Our target is a SpoIIAA-like protein from Thalassovita mediterranea: MLTVTKPQENRIDITLSGKIDATTMRQGLDDLLSLSEGITNGVMMYRIPDFAMPSFAAIGVEMTRLPALFGLLTKFDRCAVLTDAAWLKSAAEMKGSLFGGIDIKAFDLDQNEEAEAWLKA

We start from this 82-residue minibinder: SEERIVFFFFLLFKFAFGYLKEEKKKNGEDEEITEEEFEELSEKIGEFILKVLKEQGVKNPRRIVRRLKRLFREFYEEKKKQ

Here is the predicted structure of the unmutated complex.
Amino acid sequence: MLTVTKPQENRIDITLSGKIDATTMRQGLDDLLSLSEGITNGVMMYRIPDFAMPSFAAIGVEMTRLPALFGLLTKFDRCAVLTDAAWLKSAAEMKGSLFGGIDIKAFDLDQNEEAEAWLKA
Amino acid sequence: SEERIVFFFFLLFKFAFGYLKEEKKKNGEDEEITEEEFEELSEKIGEFILKVLKEQGVKNPRRIVRRLKRLFREFYEEKKKQ
């Protein structure tokens, strides 16, 4: 399952759970790009309650969206990643100062208040 | 821009590296990534990136891949100290 919503201006919420195929990836990426139009200094909450490796076809769809996805990096300042998988938390963290990109910080699935506070900082 | 490309593919490498460690752990192996495993991952990811950059018409794709491989090596060396 891959859902993308815009609960507020300049805020995108994503939930990724389980294995996703190319059709689901295509719809999710197109929704992300559409909902992100006009965002500046946005924040993102990305929930991964159940990670599974996407299909090769779904990965291929992501690659076809690369120019637009590179543009997304300028729209958001912070992304909170919520997952209980320790390896995902370690892999996802990224300091935007290294490349002028998004700050990505990881949280446990039950740390909603901490993630919300960090997105507002 | 080149910085956005580097950011995206460095994050991709971090995910691939973490996934490999997790798979080793599931199989009852020592989860430390060996030099040989790192080199194989770095080469495979580098070849993938080169193909993508060429298909997208990005200038100097081989130089960008070399920059990324240096970042992958630096990441690996830092992880070995932890």

The site is largely hydrophobic, running from target M63, L66 and F70 across M94 and F99 to W87. The binder lays its first helix along this surface, with a few contacts from its second and third helices. All the structures here are computed, so take every effect on binding as a prediction rather than a measurement. Each trial mutates the best design so far, which we call the reference.

## Trial 1: F8I+E22I

We begin on the first helix, where binder F8 rests against target M63, L66 and F70, and binder E22 against target W87. For this mutant, predicted binding is sharply diminished. The binder has no reliable placement, so we have no new contacts to inspect. Losing the aromatic ring may be costly, but either mutation could be responsible.

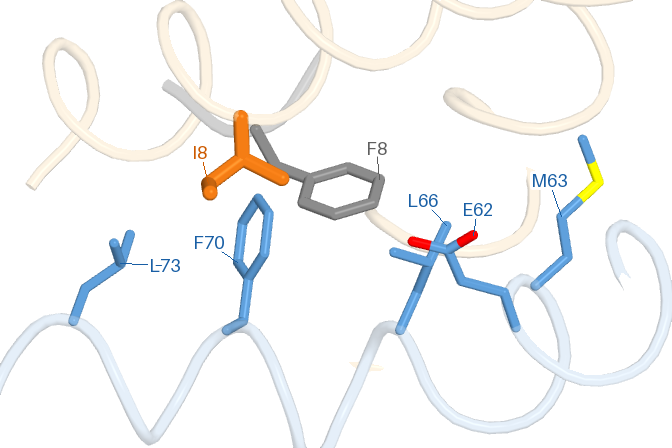
F8I, with the old side chain gray, the new one orange, and target residues including M63, L66 and F70 blue. Here and below, any dashes link polar atoms that lie close in one sampled model; some don't hold up in repeat predictions, and the text doesn't count them.

## Trial 2: F8I+K14M

Now F8I comes with a mutation of binder K14, which hydrogen-bonds to the backbone of target A91 and E93. Against the reference, the pair likely loses heavily on binding. Again the pose is uncertain. Methionine cannot donate lysine's hydrogen bonds, although we cannot separate that loss from F8I.

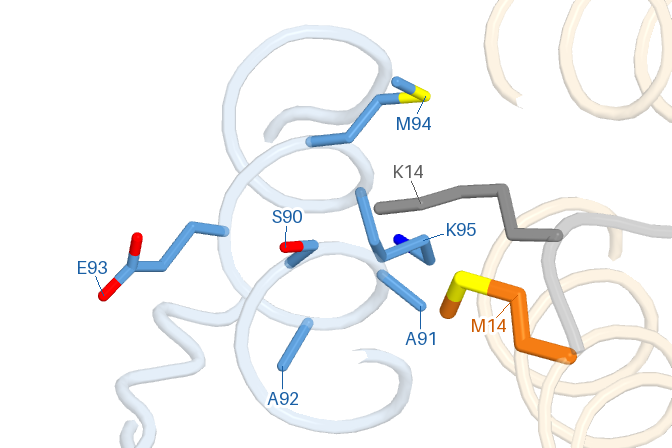
K14M beside target A91, A92, E93 and M94.

## Trial 3: L11F+L71G

Binder L11 touches target A92, while binder L71, on the third helix, touches target F99. The predicted consequence of L11F+L71G is weakened binding. No dependable complex emerges. Phenylalanine might crowd the surface at target A92, or glycine might remove a contact and loosen its helix.

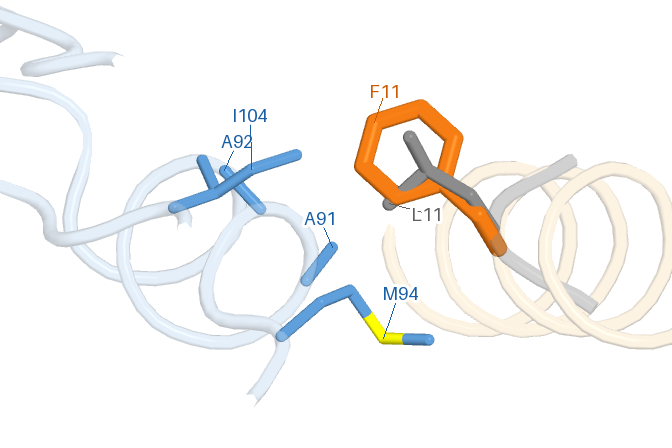
L11F near target A91, A92, M94 and I104.

## Trial 4: F7G+E22D

Binder F7 nestles among target L73, M94, F99, G101 and I102, and binder E22 meets target W87. Relative to the reference, F7G+E22D is predicted to disfavor complex formation. The new contacts are unresolved. Glycine would plausibly leave a hydrophobic hollow empty, though the shorter acid may contribute too.

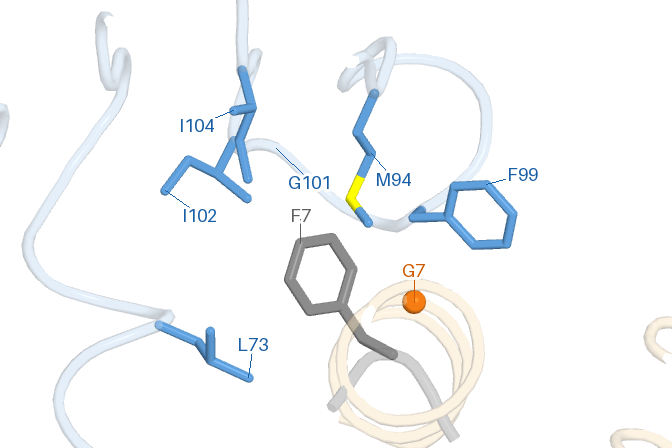
F7G among target L73, M94, F99 and I102.

## Trial 5: F8L+K14V

We return to binder F8, on the patch around target L66, and binder K14, bonded to the target backbone. In this mutant, modelled binding is greatly diminished. The binder finds no convincing position. Leucine lacks the ring's broad face and valine has no side-chain hydrogen-bond donor, so both are suspects.

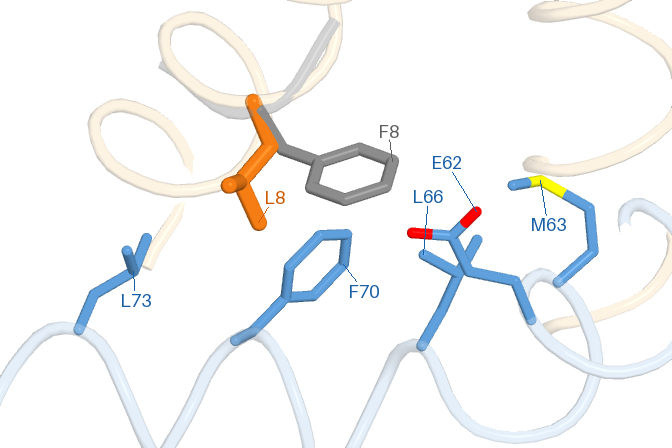
F8L laid onto the earlier design's pose, near target M63, L66 and F70.

## Trial 6: R4K+Q56H

Binder R4 lies against target F70, L73 and T74, and binder Q56, on the second helix, against target P67. Compared with the reference, still our starting design, R4K+Q56H is predicted to win on binding.

Binder K4 keeps the same neighbors. Binder H56 holds on to target P67, reaches L66 and hydrogen-bonds to the backbone of M63. That bond is an attractive explanation, although the mutations arrive together. We carry both forward.

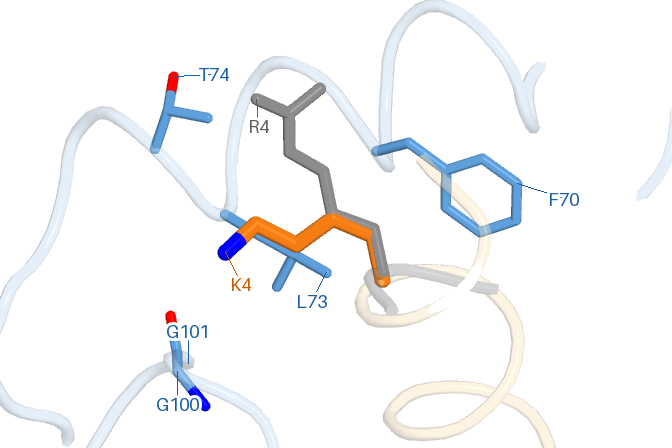
R4K alongside target F70, L73 and T74.

## Trial 7: K79L

On the third helix, binder K79 hydrogen-bonds to target S90. The computed consequence of K79L is weakened binding. Leucine makes no lasting contact with the target, and elsewhere binder F7 loses touch with target G101. This polar spot seems to need a hydrogen-bonding partner, which a hydrocarbon side chain cannot be.

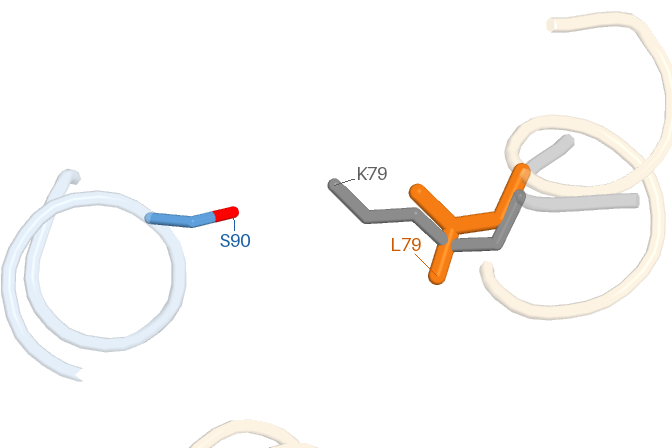
K79L next to target S90.

## Trial 8: K14F

Here binder K14, the partner of the target backbone at A91 and E93, changes alone. Relative to the reference, K14F is predicted to strongly disfavor complex formation. There is no trustworthy pose, but this time we can assign the loss to one position. Phenylalanine, like methionine and valine earlier, lacks the ammonium group that probably anchors the binder to backbone carbonyls.

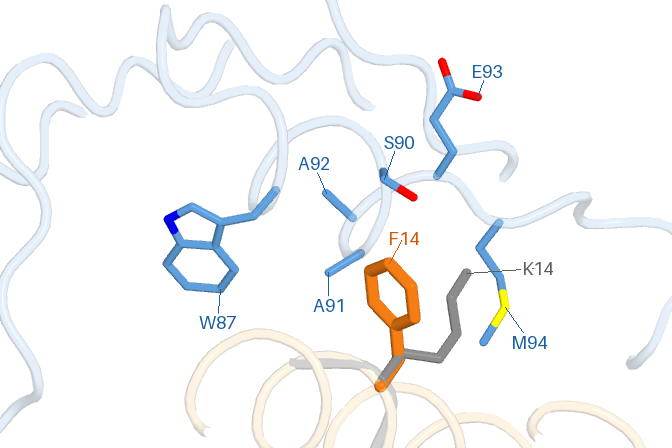
K14F laid onto the earlier design's pose, near target A91, E93 and M94.

## Trial 9: E3K

Binder E3 only grazes target F99, and lysine reverses its charge. Against the reference, E3K likely ties on binding. The lysine makes equally faint contact, and binder F7 again loses target G101. Apparently the sign of the charge matters little at this edge. The reference keeps E3.

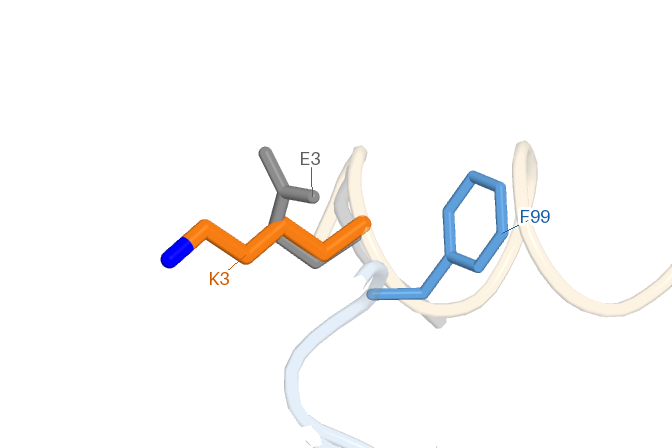
E3K near target F99.

## Trial 10: H56K

Binder H56 hydrogen-bonds to the backbone of target M63 and leans on L66 and P67. For mutant H56K, predicted binding is diminished. Lysine merely brushes target M63 and T64, the hydrogen bond disappears, and binder V52 loses contact with target M63. This suggests that the compact ring combines packing and hydrogen bonding in a way a flexible amine does not.

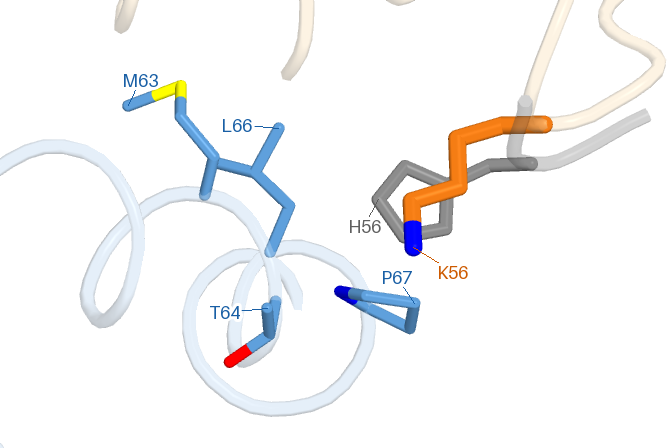
H56K beside target M63, T64, L66 and P67.

## Trial 11: V6I+E22D

Binder V6 sits against target F99, and binder E22 against target W87. The expected consequence of V6I+E22D is weakened binding. Both new residues keep those partners, so the contacts do not explain the result. E22D has now appeared in two losing pairs, but has not been tested alone.

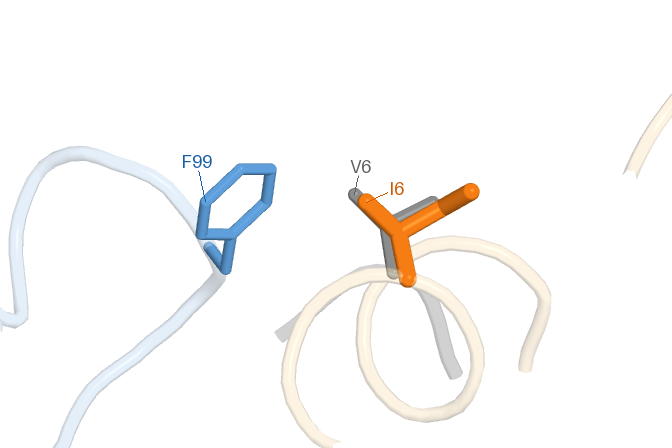
V6I next to target F99.

## Trial 12: F7V+Y19W

Binder F7 occupies the hollow around target M94 and I102, while binder Y19 touches target F51, M53 and W87. Relative to the reference, this pair is predicted to make complex formation far less favorable. We get no reliable arrangement of the chains. Valine may be too small for its space, tryptophan too large for its own, or both.

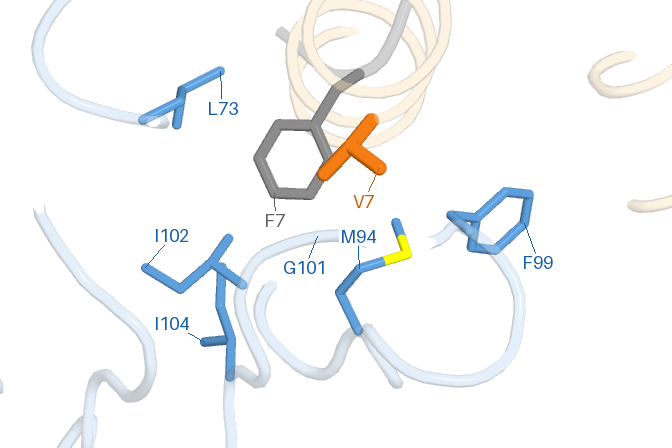
F7V among target L73, M94, F99 and I102.

## Trial 13: F15I

Binder F15, another aromatic on the first helix, presses against target L88, A91 and A92. Against the reference, F15I is predicted to win on binding. Isoleucine only skims target F51, W87 and A91, so extra packing is no obvious explanation. Perhaps the ring is too bulky here, and a smaller side chain lets the helix settle. I15 joins the reference.

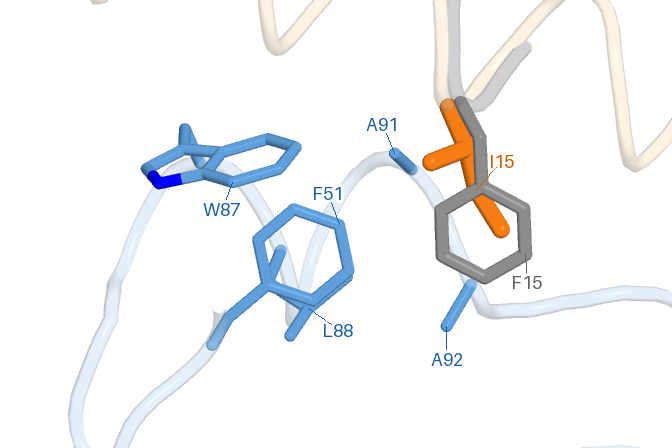
F15I near target F51, W87, L88, A91 and A92.

## Trial 14: F8Y

Now we add just a hydroxyl to binder F8, the ring against target M63, L66 and F70. For this mutant, computed binding is severely diminished. The pose becomes uncertain. Burying a polar group in a snug hydrophobic patch could explain that. Together with the earlier pairs containing isoleucine or leucine, it suggests a preference for phenylalanine's shape and nonpolar character.

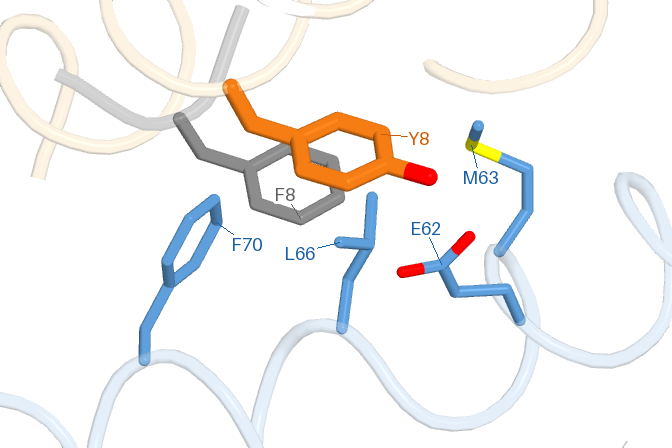
F8Y beside target E62, M63, L66 and F70.

## Trial 15: K4W+H56S

In the current reference, binder K4 touches target F70 and L73. Binder H56 contacts target T64, L66 and P67 and bonds to the M63 backbone. The predicted consequence of K4W+H56S is greatly weakened binding. No clear pose is available to tell us why. Serine may be too short to do histidine's job, and tryptophan may crowd its neighbors.

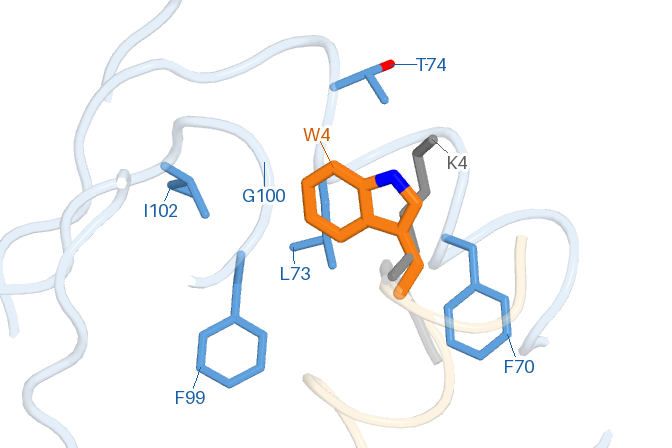
K4W near target F70, L73, T74 and F99.

## Trial 16: E3N+L12R

Binder E3 now rests on target F99, whereas binder L12 has no consistent contact with the target. Relative to the reference, E3N+L12R is predicted to favor complex formation. Binder N3 stays against target F99, and binder R12 forms a salt bridge with target E62. The new charge pair is a plausible cause, although neither mutation is tested alone. We keep both.

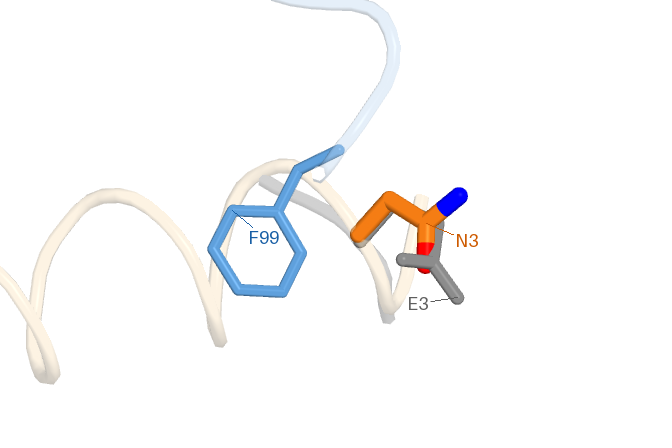
E3N next to target F99.

That brings us to the best design overall, E3N+R4K+L12R+F15I+Q56H, which has a confidently modelled interface and is predicted to bind far better than our starting point.

Here is its sequence: SENKIVFFFFLRFKIAFGYLKEEKKKNGEDEEITEEEFEELSEKIGEFILKVLKEHGVKNPRRIVRRLKRLFREFYEEKKKQ

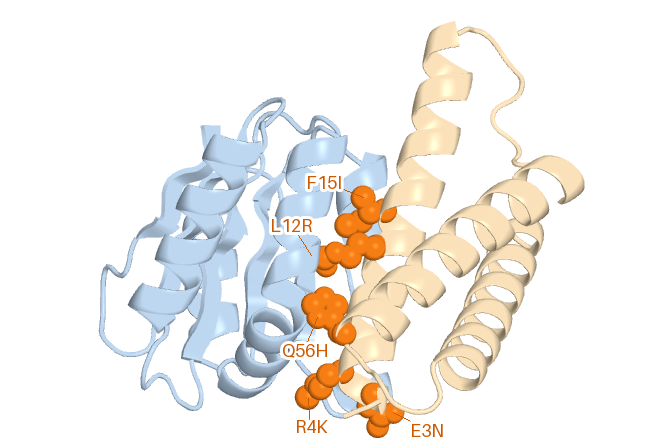
The whole final complex, with the target pale blue, the binder pale orange, and side chains that differ from the start as orange spheres.

So what does this target want from a binder? The predictions favor a hydrophobic face on the first helix, with binder F8 against target M63, L66, L69 and F70, and binder F7 among target L73, M94, F99 and I102. Binder L11 and Y19 extend that face toward target A92 and W87. The case for phenylalanine is clearest at binder position 8, since positions 7, 11 and 19 change only in pairs. At binder position 15, near target W87, the smaller isoleucine is preferred to phenylalanine.

Around that face, the predictions favor well-placed polar groups. Binder K14 bonds to the backbone of target A91 and E93, binder H56 to the backbone of target M63, and binder K79 to target S90. A positive charge at binder position 12, facing target E62, probably helps as well, while binder position 3 tolerates either charge.

The predictions argue against adding a hydroxyl to binder F8, replacing binder K14 or K79 with hydrophobic residues, and swapping binder H56 for lysine. With less certainty, they also discourage taking the rings away from binder F7 and F8.